# Substitutions in an antibody Fv against a nucleotidyltransferase domain-containing protein

The target is a nucleotidyltransferase domain-containing protein from Actinomycetota: MSAPPTPAEVVARRLTERAQLLEEAKAFALGLDPGLEVRWVCVFGSVARGDFNAYSDIDVLVVAEGFPQRYQDRLEALGWPTPGRVEPVAWTSMEYRSRLQRQDAIALEALESGVCLVGEPPAGAS

The starting Fv, numbered sequentially along each chain: VH: QVQLQQSGPELVRPGVSVKISCKGSGYTFTDYWMHWVKQSHAESLEWIGVISPKKGITNYNQKFKDKATMTVDISSSTAYLELARLTSEDSAIYYCAREDDEPMAFDYWGQGTLVTVSS VL: DIVMTQTPKFLLVSAGDKVTITCKASQSDIKYLTWYQQKPGQSPKLLIYYISNRYAGVPDRFTGSGYGTDFTFTISTVQAEDLAVYFCQQSNVTSRTFGGGTKVEIK

Predicted starting complex, target first:
């Protein structure tokens, strides 16, 4: 029977698992249609914080100018249903700024502790 | 007005397949995702999957991936759920439900289709 | 999948009582939480979406609240017509999941 993992071995495994999830999110971000005019792609949620489990999705905020008006059409433009564990949130820059101004939890978390994959957060409130 | 009209009850023997229809009317069929939900008893709702009518793309609950097949016929504004190799555990009421972009919830449901699998 | 644990399973109440139903999610950051009502012999009906917003035509005695993993549905003054099974549902991820349901009976 193998010995249980040491605390150091548990930490190393967790870091490897997180890196693999972030790599999956990066592949998703790099595969996005250039016509979407993507400004920022950011991992948030449990993967960004490191408190994910075996069943957690990879929450990814995508801020882009070329999204259609209907939210479901945006998700389809992002390749929904997305492969693997990526679960995107699709906002325009204006929507991101409006939500940040209203202290939306996703907007705040993405800005303050998100893992940036592409681009940067849109400038300015209002 | 929005209506989802499902096909009638099915009484079938174990091992066969059944195909349930859900016709949408009163709205633009391709603008809304269609979901399927199984109700085994009054206090049990299980999500089967979702289909985008515009693209025909599906996502299934892993539990149903080898049991259920969802398709659409855009020309008739009809969604289909096919259930394969039925057993008594597949006896349930099956609902189609439309998901609205806002509120991101199932705003209209079909009346349900009872499937009874008996030997 | 996100597991939704709904309690209680059953309530027997009198008309005019306050009904409180809870759902607990197995993951935090739930933003899209919905409540449905299913009267006997009927399809589910949408009552509350996005945690606390009442759907059109839903009486104001029905309310929802919560954040994170803990969500509450309340009927402030229950009426006989509110006899139903109530379900929570999360739409945070593609794989939708429902709570186990709460049967409300009026004595």
């Amino acid at each position: 029977m193998s010995a249980p993992p040491t605390p150091a071995e548990v930490v190393a495994r967790r870091l490897t698992e997180r890196a693999q999830l972030l790599e999956e999110a990066k592949a998703f971000a790099l595969g996005l249609d250039p016509g979407l005019e993507v400004r920022w792609v950011c991992v948030f949620g449990s993967v960004a914080r490191g408190d994910f489990n075996a069943y957690s999705d990879i929450d990814v905020l995508v801020v882009a100018e070329g999204f259609p008006q209907r939210y479901q059409d945006r998700l389809e433009a992002l390749g929904w249903p997305t492969p693997g564990r990526v679960e995107p949130v699709a906002w325009t820059s204006m929507e991101y700024r409006s939500r940040l101004q209203r202290q939306d939890a996703i907007a705040l978390e993405a800005l303050e502790s998100g893992v940036c994959l592409v681009g940067e957060p849109p400038a300015g409130a209002s | 007005q929005v209506q989802l009209q499902q096909s009638g009850p099915e009484l079938v023997r174990p091992g066969v397949s059944v195909k349930i229809s859900c016709k949408g009317s009163g709205y633009t069929f391709t603008d809304y995702w269609m979901h399927w939900v199984k109700q085994s008893h009054a206090e049990s709702l299980e999500w089967i999957g979702v289909i985008s009518p515009k693209k025909g793309i599906t996502n299934y609950n892993q539990k149903f991936k080898d049991k259920a097949t969802m398709t659409v016929d855009i020309s008739s504004s009809t969604a289909y759920l096919e259930l394969a190799r039925l057993t008594s555990e597949d006896s349930a009421i099956y609902y189609c439900a439309r998901e609205d972009d806002e509120p991101m919830a199932f705003d209209y449901w079909g009346q349900g289709t009872l499937v009874t699998v008996s030997s | 999948d996100i597991v939704m644990t709904q309690t209680p399973k059953f309530l027997l109440v009198s008309a005019g009582d306050k009904v409180t139903i809870t759902c607990k999610a197995s993951q935090s950051d739930i933003k899209y939480l919905t409540w449905y009502q299913q009267k006997p012999g009927q399809s589910p009906k949408l009552l509350i979406y996005y945690i606390s917003n009442r759907y059109a035509g839903v009486p104001d005695r029905f309310t929802g609240s919560g954040y994170g993993t803990d969500f509450t549905f309340t009927i402030s003054t229950v009426q006989a017509e509110d006899l139903a099974v109530y379900f929570c549902q999360q739409s945070n991820v593609t794989s939708r999941t429902f709570g186990g349901g709460t049967k409300v009976e009026i004595k």

All structures and binding outcomes here are computed predictions, not measurements.

## Heavy-chain S52K and I57F

Would heavy-chain S52K and I57F disrupt binding? Yes, predicted binding suffers, so the starting design remains the incumbent. CDR-H2 gains a positive charge and an aromatic ring, but neither design docks reliably, so contacts cannot explain the loss.

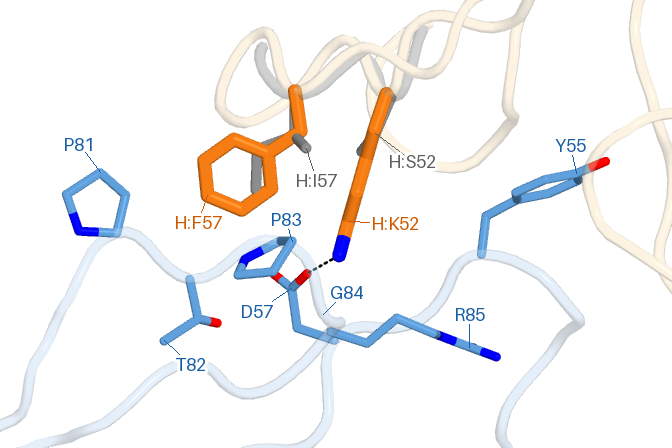
Heavy-chain S52K and I57F (old side chains gray, new orange) near target Y55, D57 and P81 (blue), with the old binder overlaid on the new pose. The close-ups each come from a single predicted structure, whose polar contacts are dashed; some don't hold up in repeat predictions, and the text doesn't count them.

## Heavy-chain K54P and D101L

Does the mutant with heavy-chain K54P and D101L bind more tightly than the incumbent? No, modelled binding is weaker. Rigid proline in CDR-H2 and hydrophobic leucine in CDR-H3 each replace a charge, and the binding position stays uncertain.

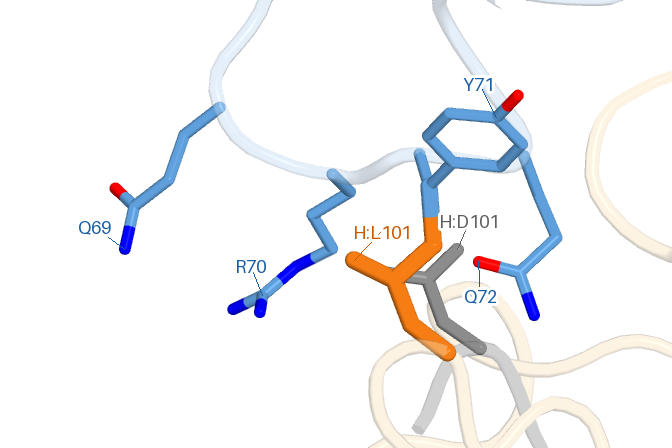
Heavy-chain D101L near target R70, Y71 and Q72.

## Heavy-chain W33N, K54N and N59V, light-chain V93Y

What's the likely effect of heavy-chain W33N, K54N and N59V with light-chain V93Y? A predicted loss in binding. CDR-H1 gives up an aromatic surface while CDR-L3 acquires one, but no single substitution can be blamed.

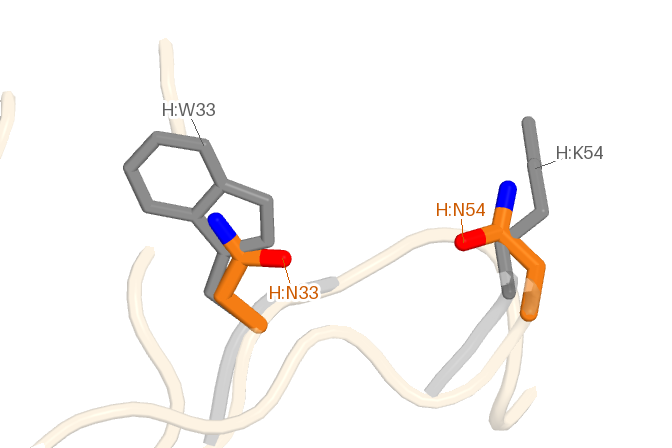
Heavy-chain W33N and K54N, with the old binder overlaid on the new pose and no target residue close enough to draw.

## Heavy-chain W33F, light-chain T94I

If the binder carried heavy-chain W33F and light-chain T94I, would binding get stronger? No, it is expected to weaken. Both remove side-chain hydrogen-bonding groups, in CDR-H1 and CDR-L3, though without a dependable pose the cause is unclear.

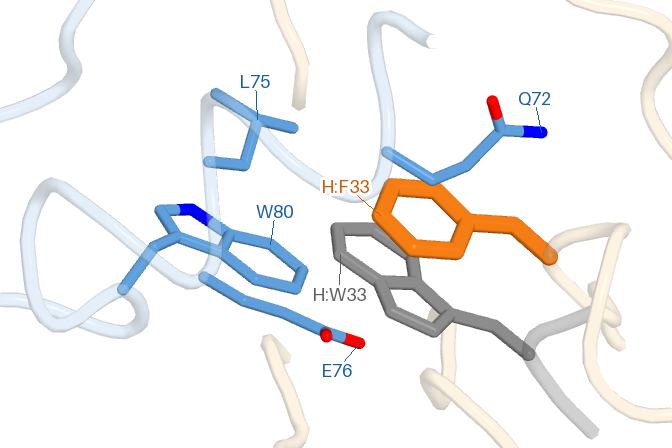
Heavy-chain W33F near target Q72, L75, E76 and W80.

## Heavy-chain D31E, K55N and T58Y, light-chain Y50N

Assuming a mutant with heavy-chain D31E, K55N and T58Y plus light-chain Y50N were built, would it beat the incumbent? Probably not; they are about even in predicted binding. These changes across CDR-H1, CDR-H2 and CDR-L2 leave the docking unresolved and are dropped.

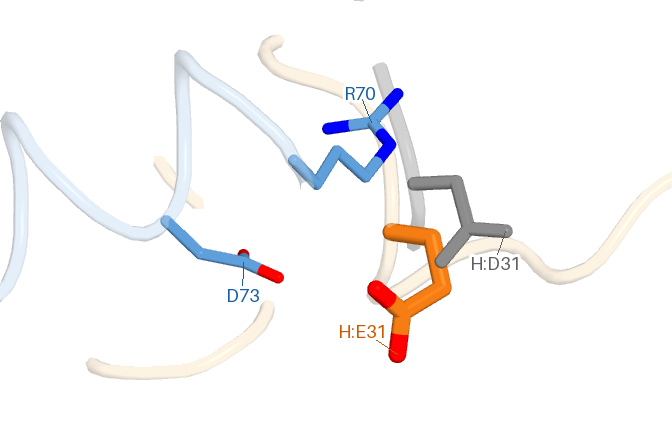
Heavy-chain D31E near target R70 and D73.

## Heavy-chain D31E, W33Y, S52G and D100N

Would heavy-chain D31E, W33Y, S52G and D100N disrupt binding? Yes, computed binding declines. The changes include a smaller ring in CDR-H1, a flexible glycine in CDR-H2 and a neutralized acid in CDR-H3, with no trustworthy contacts to interpret.

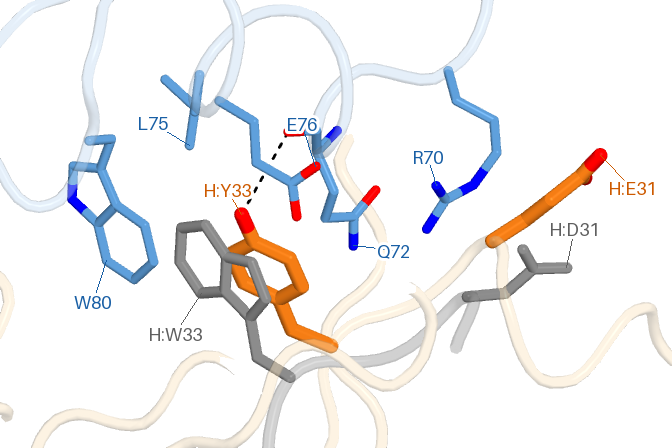
Heavy-chain W33Y and D31E near target R70, Q72, E76 and W80.

## Heavy-chain W33K and D100G, light-chain D29A and T94Q

Does the mutant with heavy-chain W33K and D100G plus light-chain D29A and T94Q bind more tightly? No, predicted binding is weaker. Adding lysine and removing aspartates makes the loops more positive without settling them on the target.

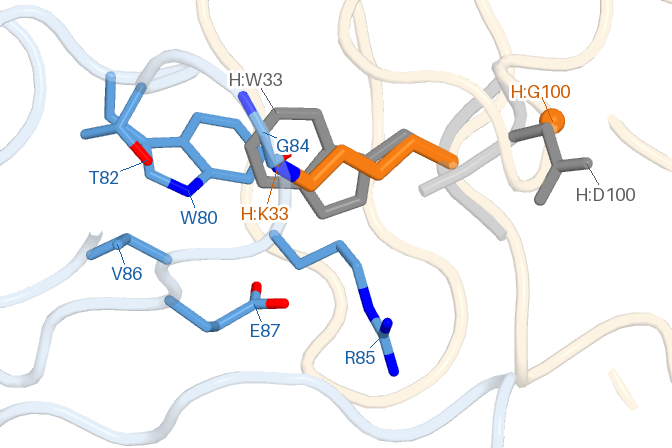
Heavy-chain W33K and D100G near target W80, R85 and E87, with the old binder overlaid on the new pose.

## Heavy-chain W33Y, K55R and D101Q, light-chain S28W

What's the likely effect of heavy-chain W33Y, K55R and D101Q with light-chain S28W? A loss in modelled binding. CDR-H3 sheds a charge and CDR-L1 gains a bulky ring, but the placement is too uncertain to say what matters.

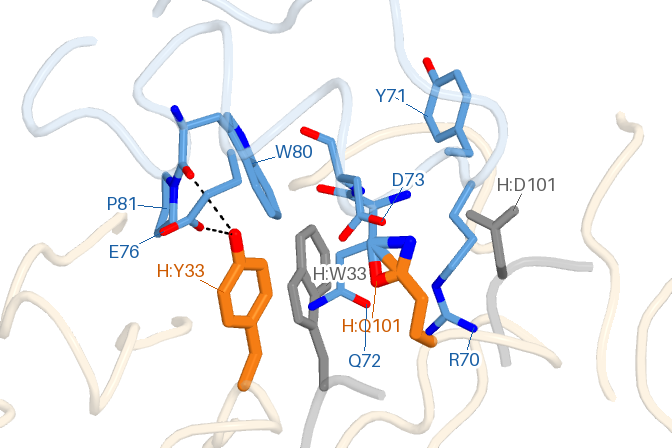
Heavy-chain W33Y and D101Q near target R70, Y71, Q72 and W80.

## Heavy-chain S52R and K55Y

If the binder carried heavy-chain S52R and K55Y, would binding strengthen? No, it is predicted to weaken instead. CDR-H2 becomes bulkier and a positive charge shifts along the loop, still without a credible pose.

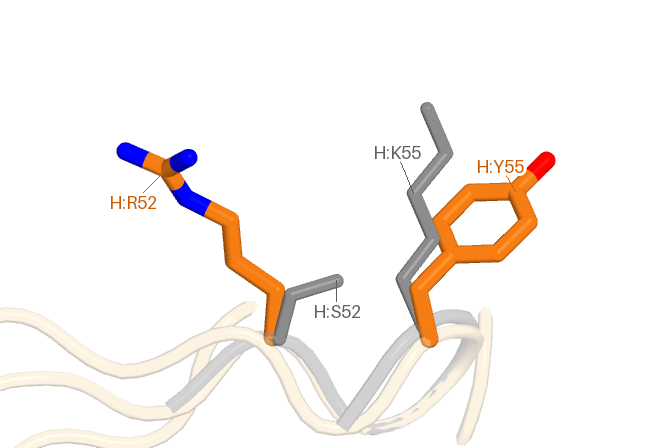
Heavy-chain S52R and K55Y, with the old binder overlaid on the new pose and no target residue within drawing distance.

## Heavy-chain K55S, light-chain T94F

Assuming heavy-chain K55S and light-chain T94F were combined, would they beat the incumbent? Probably not; computed binding is about level. Trimming a CDR-H2 lysine while adding a CDR-L3 ring yields no clear interface, and the starting design stays.

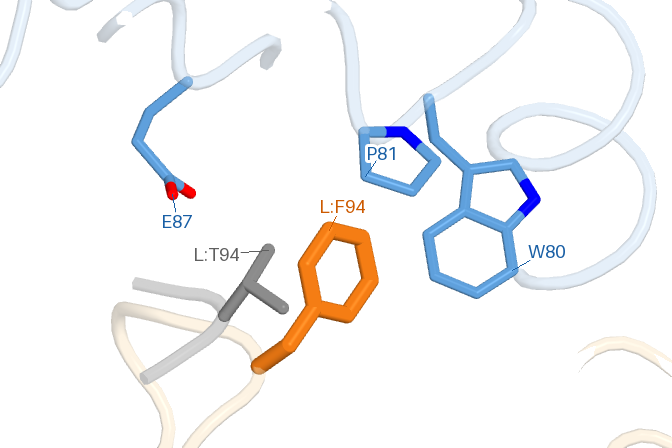
Light-chain T94F near target W80, P81 and E87.

## Light-chain K31Y

Would light-chain K31Y disrupt binding? No, it enhances predicted binding, and this mutant becomes the incumbent.

With lysine at this CDR-L1 position, the antibody has no reliable placement. With tyrosine, a defined interface appears: the ring rests against target F44 and I106, and the residue hydrogen-bonds to target E109. Tyrosine plausibly suits a hydrophobic patch with an acidic edge because it offers both a broad nonpolar face and a hydroxyl. Since it is the only substitution, the gain belongs to it.

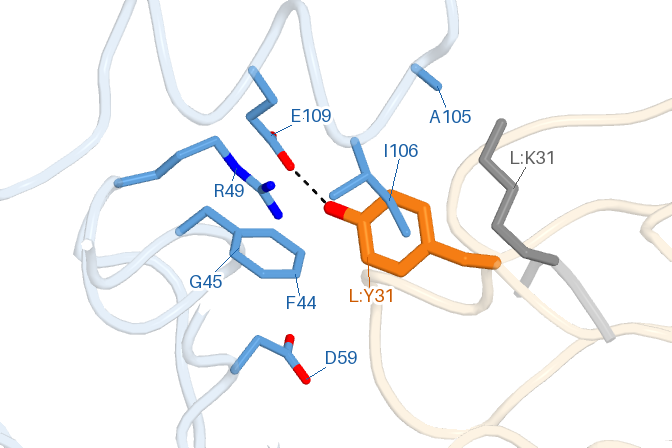
Light-chain K31Y near target F44, R49, I106 and E109.

## Light-chain N92D and V93S

Does the mutant with light-chain N92D and V93S bind more tightly than the incumbent? Yes, predicted binding is far tighter, and both substitutions are carried forward.

In CDR-L3, N92 grazes target D59 and E87, whereas D92 grazes only E87. Light-chain V93 sits against target D57 and E87, while the smaller serine just brushes them. Elsewhere, hydrogen bonds form from heavy-chain D101 to the backbone of target Q72 and from light-chain Y50 to target D104.

The lighter local contacts do not readily explain so large a gain. Withdrawing a nonpolar valine from an acidic surface may let the antibody seat better, but neither substitution is tested alone.

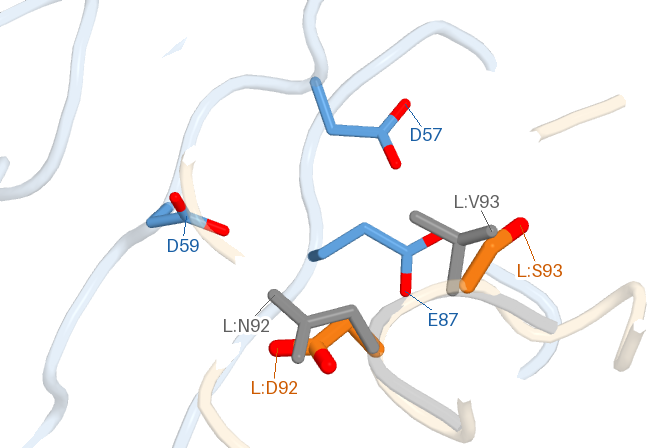
Light-chain V93S and N92D near target D57, D59 and E87.

## Heavy-chain W33F, P103G and M104R, light-chain I30V

What's the likely effect of heavy-chain W33F, P103G and M104R with light-chain I30V? A predicted gain in binding, which makes this mutant the incumbent.

In CDR-H3, M104 simply leans on target Y71, whereas arginine hydrogen-bonds to Y71 and to the backbone of target P88. Its long side chain, tipped with donors, may make better use of these polar groups. In CDR-H1, W33 lies against target Q72, L75, E76 and W80, hydrogen-bonding to E76 and, through its own backbone, to Q72. Phenylalanine keeps the packing with Q72, E76 and W80 but loses the rest. Heavy-chain position 103 and light-chain position 30 have no lasting target contact before or after.

Meanwhile, light-chain Y31 adds a hydrogen bond to target R49 and packing with E109. Heavy-chain D101 loses its packing with target Y71 and its bond to the Q72 backbone, and light-chain T94 leaves target W80. The credit stays with the whole set, particularly as W33F also appears in an earlier losing mutant.

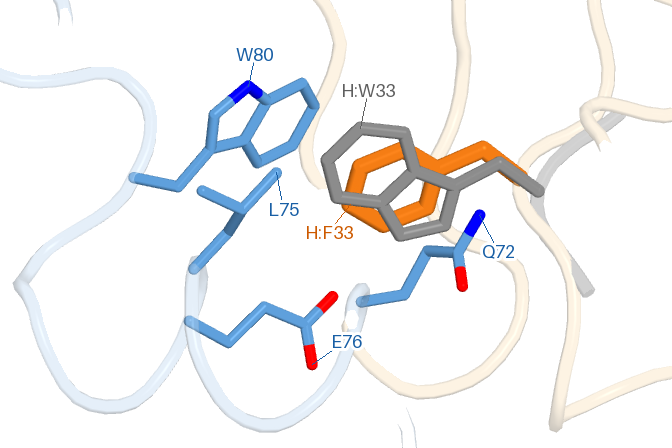
Heavy-chain W33F beside target Q72, L75, E76 and W80.

## Heavy-chain F33S, light-chain D92R

If the binder carried heavy-chain F33S and light-chain D92R, would binding get stronger? No, it is predicted to weaken greatly, and the incumbent stands.

Serine replaces the ring's packing against target Q72, E76 and W80 with a hydrogen bond to Q72. In CDR-L3, where aspartate only skims target E87, arginine forms salt bridges with target D57 and D59 and bonds to the D57 backbone. Heavy-chain S52, I57 and D101 pick up packing with target Q72, E76 and Y71, respectively, but heavy-chain Y32 loses its hold on target R70, and heavy-chain K55 leaves target E76.

Losing the aromatic contact with target W80 may be costly, or the arginine may pull the antibody into a poorer position. The paired substitutions cannot separate these explanations, but they show that new salt bridges do not guarantee a better prediction.

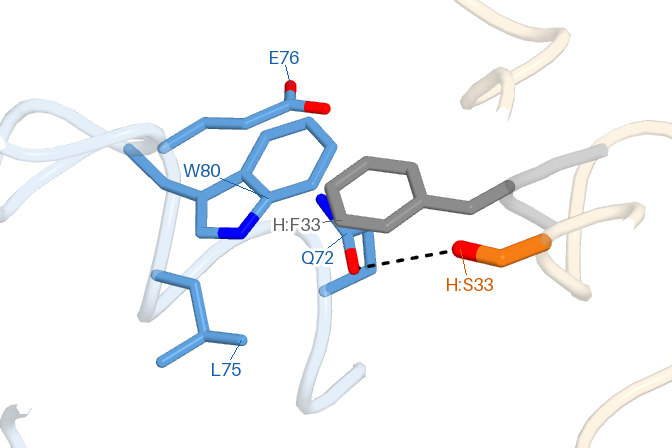
Heavy-chain F33S near target Q72, L75, E76 and W80.

## Heavy-chain K55Y

Assuming the heavy-chain K55Y mutant were built, would it beat the incumbent? Probably not; modelled binding is about even, so lysine stays.

This CDR-H2 lysine rests against target E76. Tyrosine keeps that contact, reaches target Q72 and hydrogen-bonds to target D73. The backbones of heavy-chain T30 and D31 also bond to target Q72. However, heavy-chain F33 trades its contact with target E76 for one with Y71, and heavy-chain S52 loses its hydrogen bond to E76. The gains and losses appear to cancel.

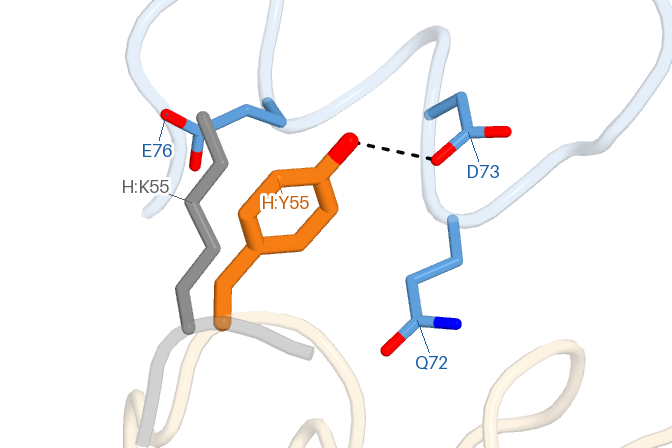
Heavy-chain K55Y near target Q72, D73 and E76.

## The substitutions carried forward

The best design combines heavy-chain W33F, P103G and M104R with light-chain I30V, K31Y, N92D and V93S. It is predicted to bind far better than the start, with a confidently modelled interface.

Its sequence: VH: QVQLQQSGPELVRPGVSVKISCKGSGYTFTDYFMHWVKQSHAESLEWIGVISPKKGITNYNQKFKDKATMTVDISSSTAYLELARLTSEDSAIYYCAREDDEGRAFDYWGQGTLVTVSS VL: DIVMTQTPKFLLVSAGDKVTITCKASQSDVYYLTWYQQKPGQSPKLLIYYISNRYAGVPDRFTGSGYGTDFTFTISTVQAEDLAVYFCQQSDSTSRTFGGGTKVEIK

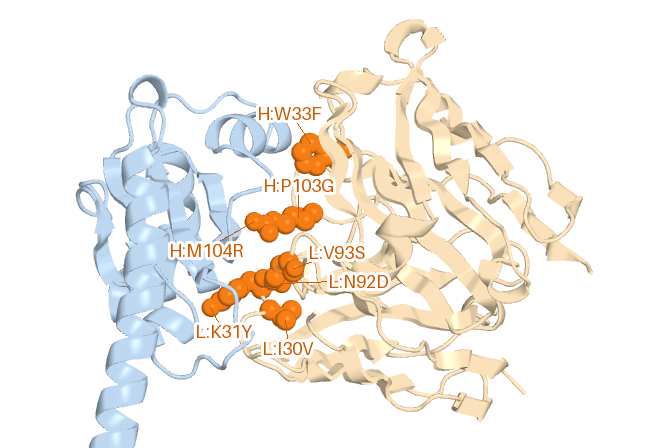
The whole final complex, with the target pale blue, the binder pale orange and side chains that differ from the start as orange spheres.

What does this target want from a binder? The predictions most clearly favor tyrosine at light-chain 31, covering target F44 and I106 while bonding to R49 and E109. Light-chain Y32 and Y50 extend the aromatic cover of I106. As parts of successful sets, the predictions also favor aspartate and small, polar serine at light-chain 92 and 93, an aromatic ring at heavy-chain 33 against target W80, and arginine at heavy-chain 104 reaching target Y71 and P88.

Complementary charges support the modelled interface: heavy-chain D31 and D101 pair with target R70, heavy-chain K54 with target D73, heavy-chain E102 with target R99, and light-chain D29 with target R49. None is tested in isolation, though every mutant replacing K54, D101 or D29 fares worse.

The predictions thus argue for caution in removing those charges, against combining serine at heavy-chain 33 with arginine at light-chain 92, and against judging a substitution by its new contacts without checking what its neighbors lose.